# Antibody Fv variants against a KTSC domain-containing protein

The target is a KTSC domain-containing protein from a Bacillota bacterium, possibly just one domain of it.

Target sequence: MNVMYSVEDFFVRIRQDAGKLKVTVWNSVGDKVVSDYVSAASLDKVWNNISKASSEAVVESIKERMK

Starting Fv: VH: QVQLQQSGAELVRPGTSVKVSCKASGYSVNSKFYEWIKQRPGQGLEWIGVINLNKEMRNYNEKFRVKATLTADKSSSTAYMQLSSLTSDDSAVYFCARDRLKYWGQGTLVTVSA VL: DIVMTQAAPSVPVTPGESVSISCRSSKSLLLSKNNNSLFWFLQRPGQSPQVLIYRASTRASGVPDRFSGSGSGTAFTLRISRVEAEDVGVYYCMQDYQFPRTFGSGTRLEIK

This is the structural model for those sequences.
């Protein structure tokens, strides 16, 4: 998987890397606010950190694309 | 409330380049992503790409990666698109848009004529 | 790239009647729960496109409630009730799911 898209005022990139997904999120002014690995087994605290740095809509968009 | 003013119509010869501008006014001065869209006469819409004024982040439709170069000037809130090696297929109206295509400029007609 | 299909190139309508315009995508546009990444635009003659609907069913500011959007996944519909002369133009769907953004070929609304 290698996709880029926008959610609210964020840009999101998801890239396959070594059996995990690398997620990068930029805010409206171009700052990288998320740079993390996720998988179906990721703990809630990982998703909560991404949500705090961006939004719940960003987290939902990533999870939807993992299905 | 965002107003997008594009540069005026261009009549140019094949093999040359042209640069279209898109200036934002009237609302937030924060950097936003600007998007560019092509519409040939009587035809549909094609997305060219996106640029962030603040950091010059760019993403292109692969169809336009060689044809178009997106740049920006944060201090004047102006985005630019340069089209190179012009052919008749490049004759179109080019729109800029902002805020996920909620705000559109008036369009710039580019006519490539021998 | 996600292919957007508007099967009808034009739709004739009598003023005061209702019309529906269809759009299909080659891939599900579901971005998050109850949130589909689909826009509808109107381009009136000689004008820039104007957003009517985003997220498949949310009207943009200032858009009359006689415009409504529905559908999910890969199939979407724009409904225009009580069509007025000012509604003449070309209607485009667009996916906002991933780059490059892609548009349908457009459906021209024609007053009979």
């Amino acid at each position: 998987m290698n996709v880029m898209y926008s959610v609210e005022d964020f840009f999101v990139r998801i890239r396959q890397d070594a059996g995990k997904l690398k997620v990068t999120v930029w805010n409206s002014v171009g700052d990288k606010v998320v740079s993390d690995y996720v998988s179906a087994a990721s703990l809630d605290k990982v998703w909560n950190n991404i949500s705090k740095a961006s939004s719940e809509a960003v987290v939902e968009s990533i999870k939807e694309r993992m299905k | 409330q965002v107003q997008l003013q594009q540069s005026g119509a261009e009549l140019v010869r094949p093999g040359t380049s042209v640069k279209v501008s898109c200036k934002a006014s009237g609302y937030s001065v924060n950097s936003k992503f600007y998007e560019w869209i092509k519409q040939r006469p009587g035809q549909g819409l094609e997305w060219i790409g996106v640029i962030n004024l603040n950091k010059e982040m760019r993403n292109y439709n692969e169809k336009f990666r060689v044809k178009a170069t997106l740049t920006a000037d944060k201090s004047s809130s102006t985005a630019y698109m340069q089209l190179s090696s012009l052919t008749s297929d490049d004759s179109a109206v080019y729109f800029c848009a902002r805020d996920r295509l909620k705000y559109w400029g008036q369009g710039t007609l580019v006519t490539v004529s021998a | 790239d996600i292919v957007m299909t508007q099967a009808a190139p034009s739709v004739p309508v009598t003023p005061g009647e209702s019309v529906s315009i269809s759009c299909r995508s080659s891939k599900s546009l579901l971005l998050s729960k109850n949130n589909n990444s689909l826009f509808w635009f109107l381009q009136r003659p000689g004008q820039s496109p104007q957003v009517l609907i985003y997220r498949a069913s949310t009207r943009a500011s200032g858009v009359p409630d006689r415009f409504s959007g529905s559908g999910s996944g890969t199939a979407f519909t724009l409904r225009i009730s009580r069509v007025e002369a000012e509604d003449v133009g070309v209607y485009y769907c667009m996916q906002d799911y991933q780059f490059p953004r892609t548009f349908g070929s457009g459906t021209r609304l024609e007053i009979k």

The site covers strand residues V3 to V7, F11 and W26, the loops at E8 to D9 and N27 to D31, and helical E64 and R65. Antibody residues are marked VH or VL, unmarked residues are the target's, and numbering is sequential along each chain.

All structures and binding effects here are computed, and none has been checked by experiment. Each variant is built on and compared with the template, the best design up to that point.

## VH F33Y

VH F33, in CDR-H1, rests against F11 and S28. The calculation favors tyrosine, and the variant becomes the template. The ring keeps both contacts and adds a hydrogen bond to the N27 backbone, while VL Q98 now meets V3. The hydroxyl probably helps by finding a polar partner without disturbing the packing.

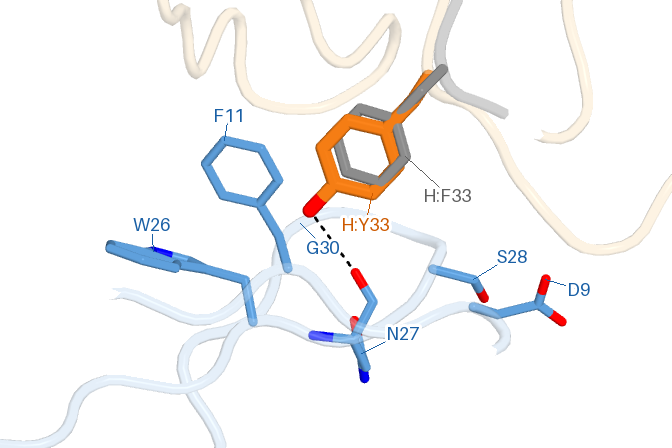
VH F33Y near target F11, N27 and S28, with the old side chain gray, the new one orange and the target blue. Only one of the repeated predictions is pictured each time, with dashes for its possible hydrogen bonds; the description keeps to bonds found in a majority of the models.

## VH K32E/K55G

VH K32 lies against V29 and shares a backbone hydrogen bond with S28. VH K55, in CDR-H2, has no stable contact in this template. Predicted binding hardly changes, so the template stays. VH E32 keeps the V29 contact but not the bond, and VH G55 makes no lasting contact. Neither lysine appears essential.

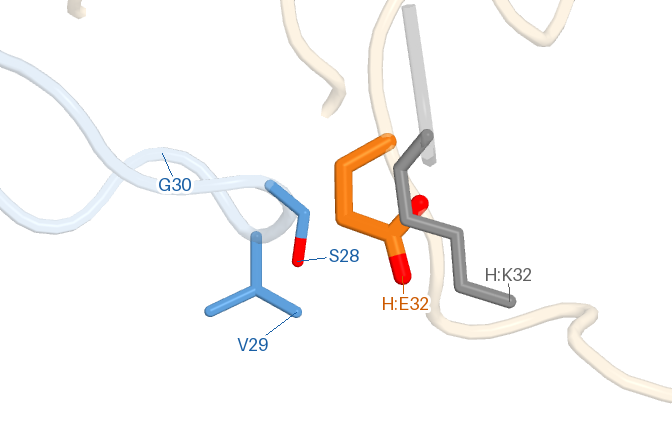
VH K32E beside target S28, V29 and G30.

## VL L30I/S32H

In CDR-L1, VL L30 grazes E64 and VL S32 grazes E60. The pair is computed to be neutral and is not kept. Histidine settles against E60 while isoleucine stays marginal, suggesting that extra contact with this helix is worth little.

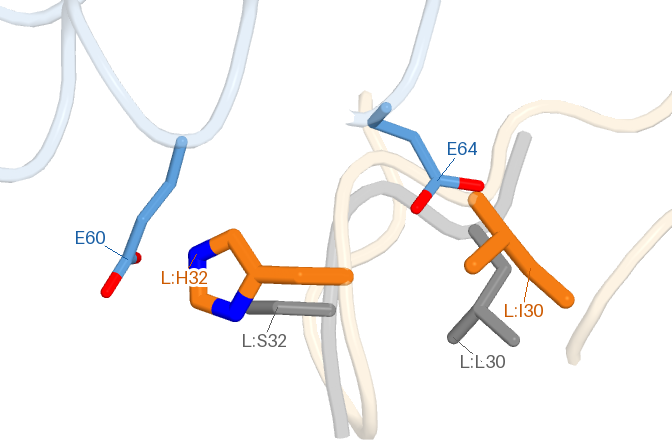
VL L30I/S32H with target E60 and E64.

## VH S31A, VL F99M

VH S31 only brushes D9 and S28. VL F99, in CDR-L3, bonds backbone to backbone with M4 and contacts M4, Y5 and F11. The calculation disfavors this variant. Methionine keeps everything but Y5, which VL L31 picks up. VH A31 remains peripheral, but neighboring VH K32 loses its bond to S28. Either swap could be responsible.

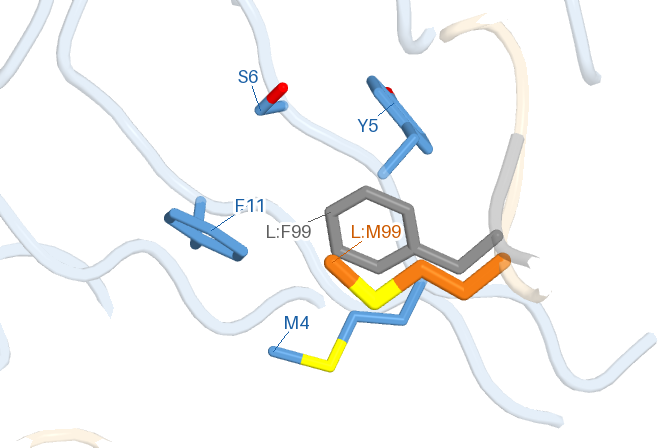
VL F99M among target M4, Y5, S6 and F11.

## VH E56R, VL F99L

VH E56, in CDR-H2, has no consistent partner, and VL F99 sits against M4, Y5 and F11. By the model, this variant is much more likely to bind, and it becomes the template.

Arginine forms a salt bridge with D31. VH N52 and VH N54 close in on G30, and the latter bonds to the V29 backbone. Leucine keeps the M4 backbone bond and the M4 and F11 contacts. Putting a positive charge in place of a negative one near D31 is a plausible cause, though leucine may share the credit.

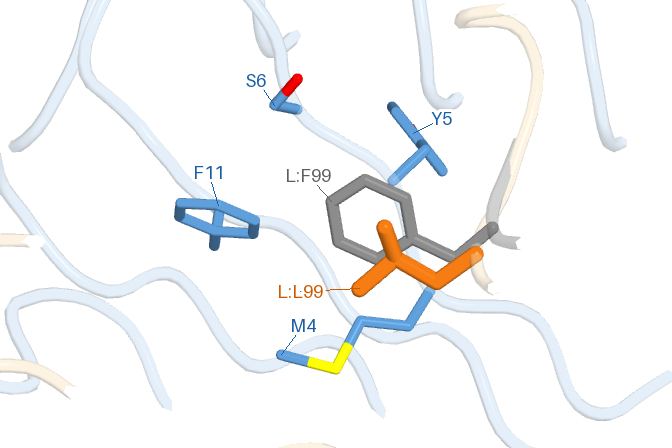
VL F99L among target M4, Y5, S6 and F11.

## VH Y33E/R56T

VH Y33 contacts F11, S28 and the N27 backbone, while VH R56 pairs with D31. Replacing both is predicted to be very harmful. Glutamate retains only F11, and threonine trades the salt bridge for hydrogen bonds to W26 and G30. These apparently cannot make up for losing both ring and charge pair.

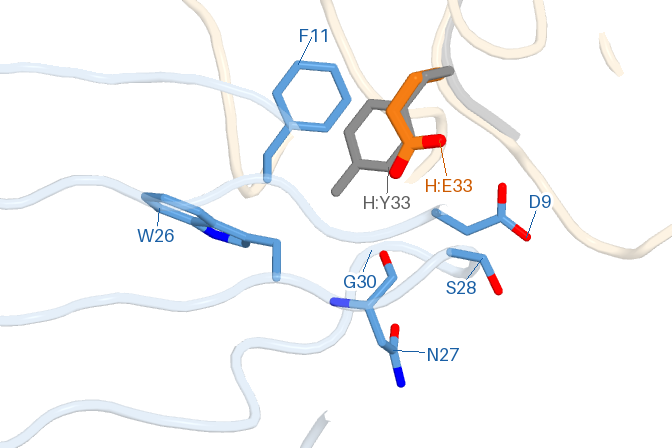
VH Y33E near target F11, N27 and S28.

## VH K32E/N52A

VH K32 engages S28 and V29, and VH N52 touches G30. The combination is computed to be favorable and becomes the template. This time glutamate preserves both interactions. Alanine only skims V29 and G30, and VH Y33 now reaches G30. The smaller residue may let the loop settle against the tyrosine, though neither swap is tested alone.

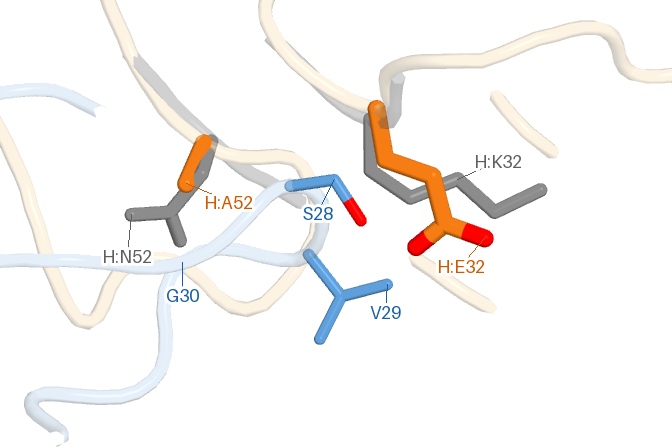
VH K32E/N52A along target S28, V29 and G30.

## VH Y33L/E35N

VH Y33 now spans F11, N27, S28 and G30, while VH E35 just reaches F11. The model rates this variant less likely to bind. Leucine holds F11 and S28 but loses G30 and the N27 bond, and asparagine has no steady partner. VH N30 gains S28, and VL L31 gains Y5 and V7, yet these seem not to replace the ring's reach.

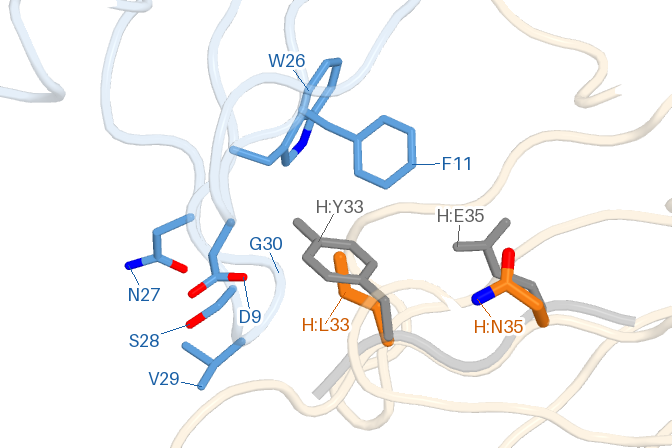
VH Y33L/E35N near target F11, N27, S28 and G30.

## VL L31F/L99P

VL L31 lightly touches E64 and R65. VL L99 contacts M4 and F11 and bonds to the M4 backbone. The calculation strongly disfavors the pair. Phenylalanine reaches V7, but proline loses F11 and the bond. VL Q98 also leaves V3, and VL R101 loses its hydrogen bond to S6. Proline has no backbone NH to donate, so it probably unseats CDR-L3 from the strand.

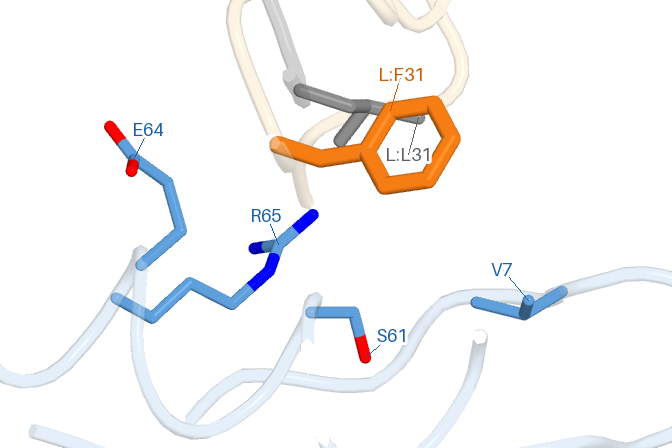
VL L31F with target V7, S61, E64 and R65.

## VH Y33G, VL Q98S

VH Y33 lies between F11 and the N27 to G30 loop, and VL Q98 leans on V3. Shrinking both is computed to be highly unfavorable. Glycine keeps only a faint S28 contact, and serine merely skims V3 to Y5. The space left by the ring is the likelier cause.

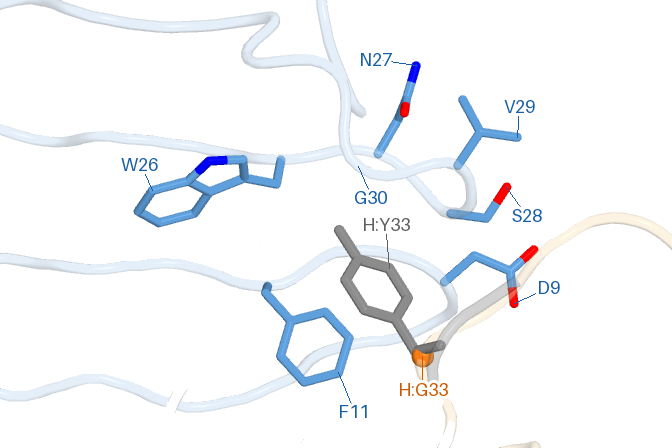
VH Y33G near target F11, N27, S28 and G30.

## VH N54W/M57Y

VH N54 touches G30 and hydrogen-bonds to D31 and the V29 backbone. VH M57 contacts M4, F11 and W26. This variant is far less likely to bind, by the model. Tyrosine keeps methionine's partners, but tryptophan only rests on V29. The lost polar bonds are the clearest explanation, though crowding by either ring is possible.

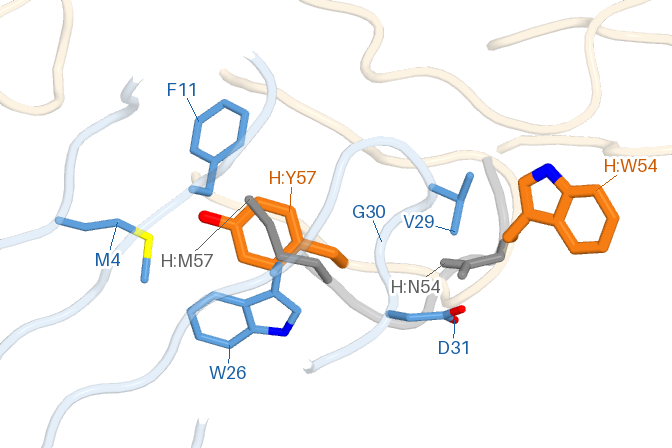
VH N54W/M57Y with target M4, F11, W26, V29 and D31.

## VH E32Y, VL Y97Q

VH E32 engages S28 and V29. VL Y97 lies against R65 and bonds to it through its own backbone. The swaps are predicted to be harmless but bring no gain, so the template stays. VH Y32 keeps both interactions, and VL Q97 keeps the bond without the packing. Both positions seem to work mainly through their backbones.

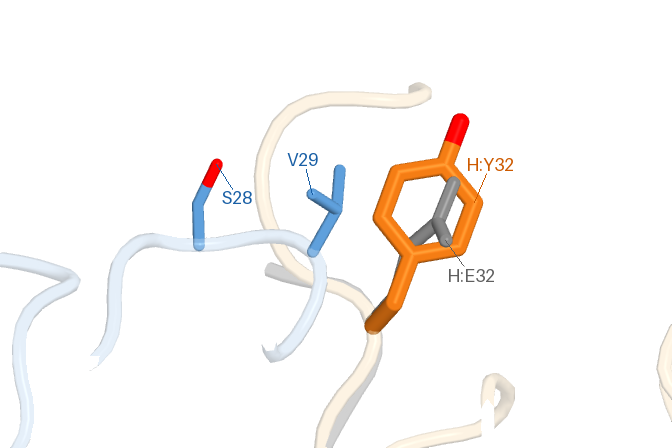
VH E32Y beside target S28 and V29.

## VH N30T/Y33F

VH N30 is at the fringe of D9 and S28, and VH Y33 bonds to N27 while contacting F11, S28 and G30. The calculation shows no clear preference, and the template stands. Threonine loses contact, while phenylalanine touches all the tyrosine's partners without the bond. New contacts link VH N54 to G30, VH R56 to W26 and VH R100 to S6. These may compensate, or the hydroxyl may matter less in this template.

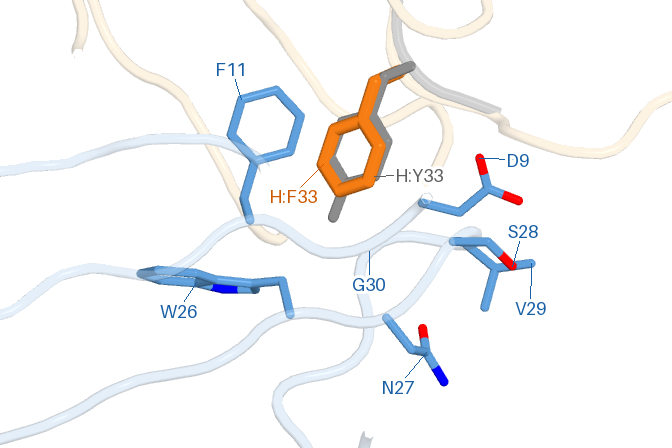
VH Y33F near target F11, N27, S28 and G30.

## VH N54L, VL L99F

VH N54 grips V29, G30 and D31, and VL L99 meets M4 and F11. The predicted effect is very harmful. VL F99 keeps leucine's interactions and regains Y5, and VL S32 meets E60. However, VH L54 forms no hydrogen bonds and VH Y33 loses G30. This again suggests that the loop needs a polar partner, although phenylalanine may add to the cost.

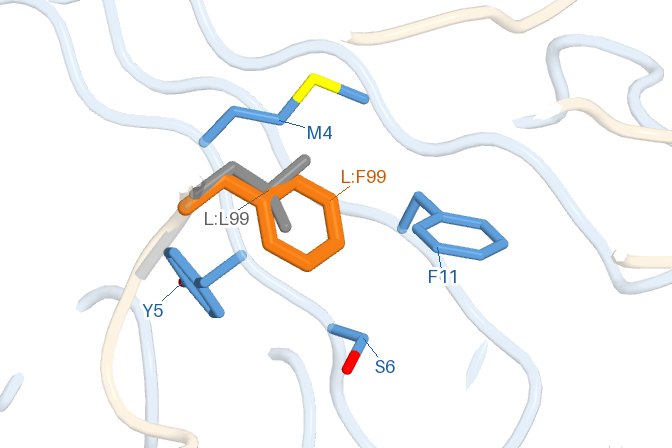
VL L99F among target M4, Y5, S6 and F11.

## VH R56N, VL L99Y

VH R56 supplies the D31 salt bridge, and VL L99 holds M4 and F11. The variant is heavily disfavored by the calculation. The salt bridge disappears, and new bonds from VH N56 to W26 and VH N54 to G30 seem poor substitutes. Tyrosine keeps leucine's contacts, but VH V50 leaves F11 and VL R101 releases S6, so its bulk may also be at fault.

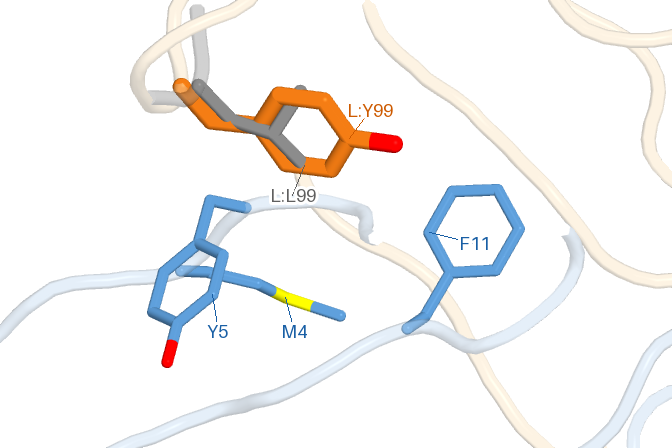
VL L99Y among target M4, Y5 and F11.

## VL D96E

VL D96, in CDR-L3, hydrogen-bonds to S6. Lengthening it is computed to make little difference, and the swap is not kept. Glutamate only grazes S6, so this bond appears dispensable.

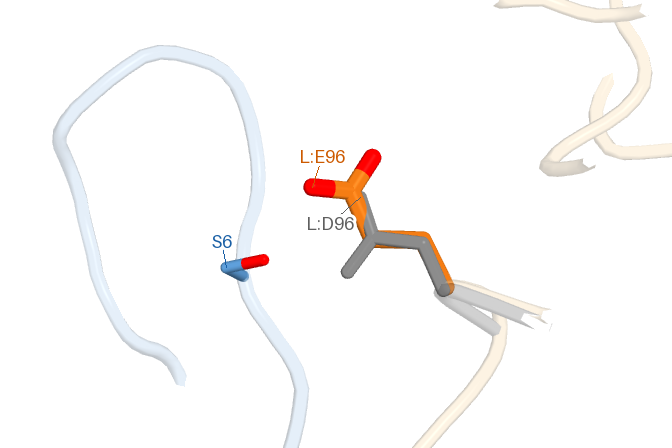
VL D96E beside target S6.

## VL L99R

VL L99 pairs with the M4 backbone and nestles against M4 and F11. Arginine is predicted to be harmful. It keeps those interactions and bonds to S6, but VL R101 loses its own S6 bond. A charge probably suits this nonpolar patch poorly and may displace the nearby arginine.

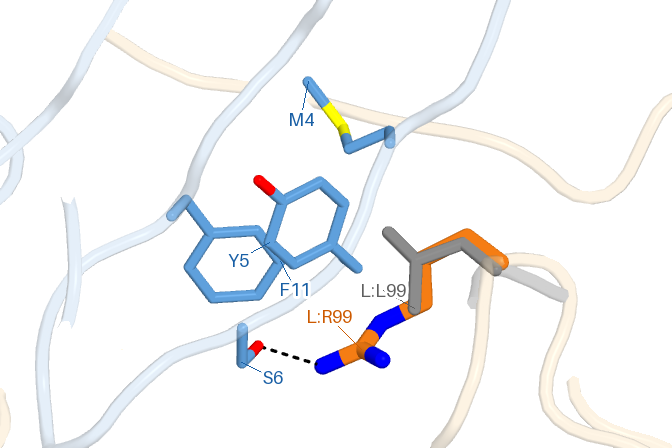
VL L99R among target M4, Y5, S6 and F11.

## VH E32Q, VL Q98A

VH E32 contacts S28 and V29, and VL Q98 contacts V3. By the model, binding is about as likely as before, and the template stays. Glutamine keeps both of glutamate's interactions, alanine only brushes V3 to Y5, and VH R56 adds a backbone bond to W26. Neither the charge at VH 32 nor the V3 contact seems necessary.

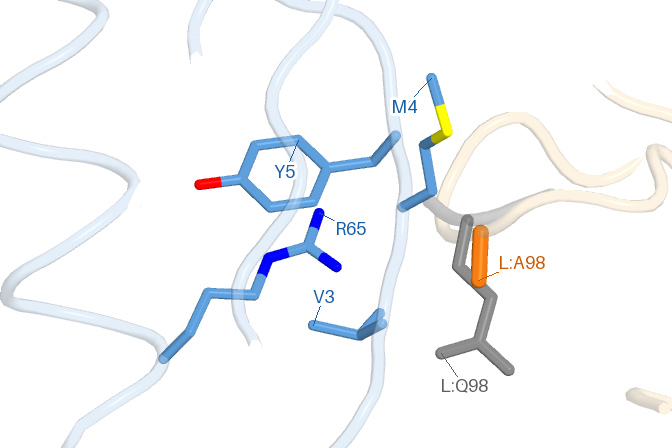
VL Q98A with target V3, M4, Y5 and R65.

## The resulting design

The best design carries VH K32E/F33Y/N52A/E56R and VL F99L. The calculation strongly favors it over the start and models its interface with confidence.

Final Fv: VH: QVQLQQSGAELVRPGTSVKVSCKASGYSVNSEYYEWIKQRPGQGLEWIGVIALNKRMRNYNEKFRVKATLTADKSSSTAYMQLSSLTSDDSAVYFCARDRLKYWGQGTLVTVSA VL: DIVMTQAAPSVPVTPGESVSISCRSSKSLLLSKNNNSLFWFLQRPGQSPQVLIYRASTRASGVPDRFSGSGSGTAFTLRISRVEAEDVGVYYCMQDYQLPRTFGSGTRLEIK

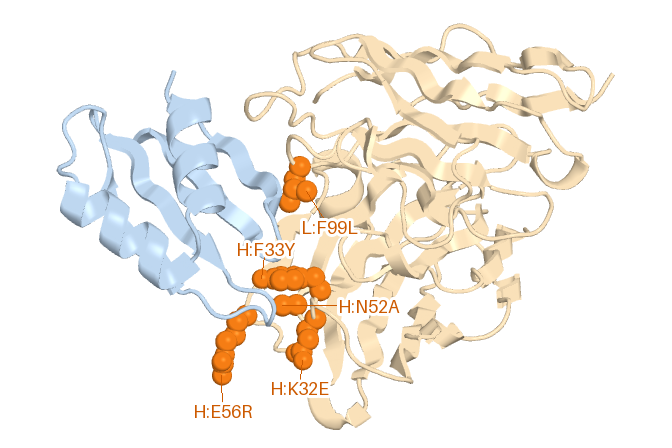
The final complex, with the target pale blue, the Fv pale orange and the changed side chains as orange spheres.

## What this target wants

Along the N27 to D31 loop, the predictions favor an aromatic ring at VH 33 that also reaches F11, asparagine at VH 54 for hydrogen bonds, and arginine at VH 56 opposite D31. A small residue at VH 52 may help. On the strand, they favor leucine at VL 99, with its backbone paired to M4 and with VL R101 still bonded to S6. VH V50 and VH M57 complete the nonpolar cover over F11.

VH 32 and VL 96 to 98 tolerate several changes, and the CDR-L1 swaps near the helix bring no predicted gain. The predictions argue against removing the VH 33 ring, making VH 54 hydrophobic, neutralizing VH 56, or placing proline or arginine at VL 99. Most of these lessons rest on paired swaps, so each residue's share remains an inference.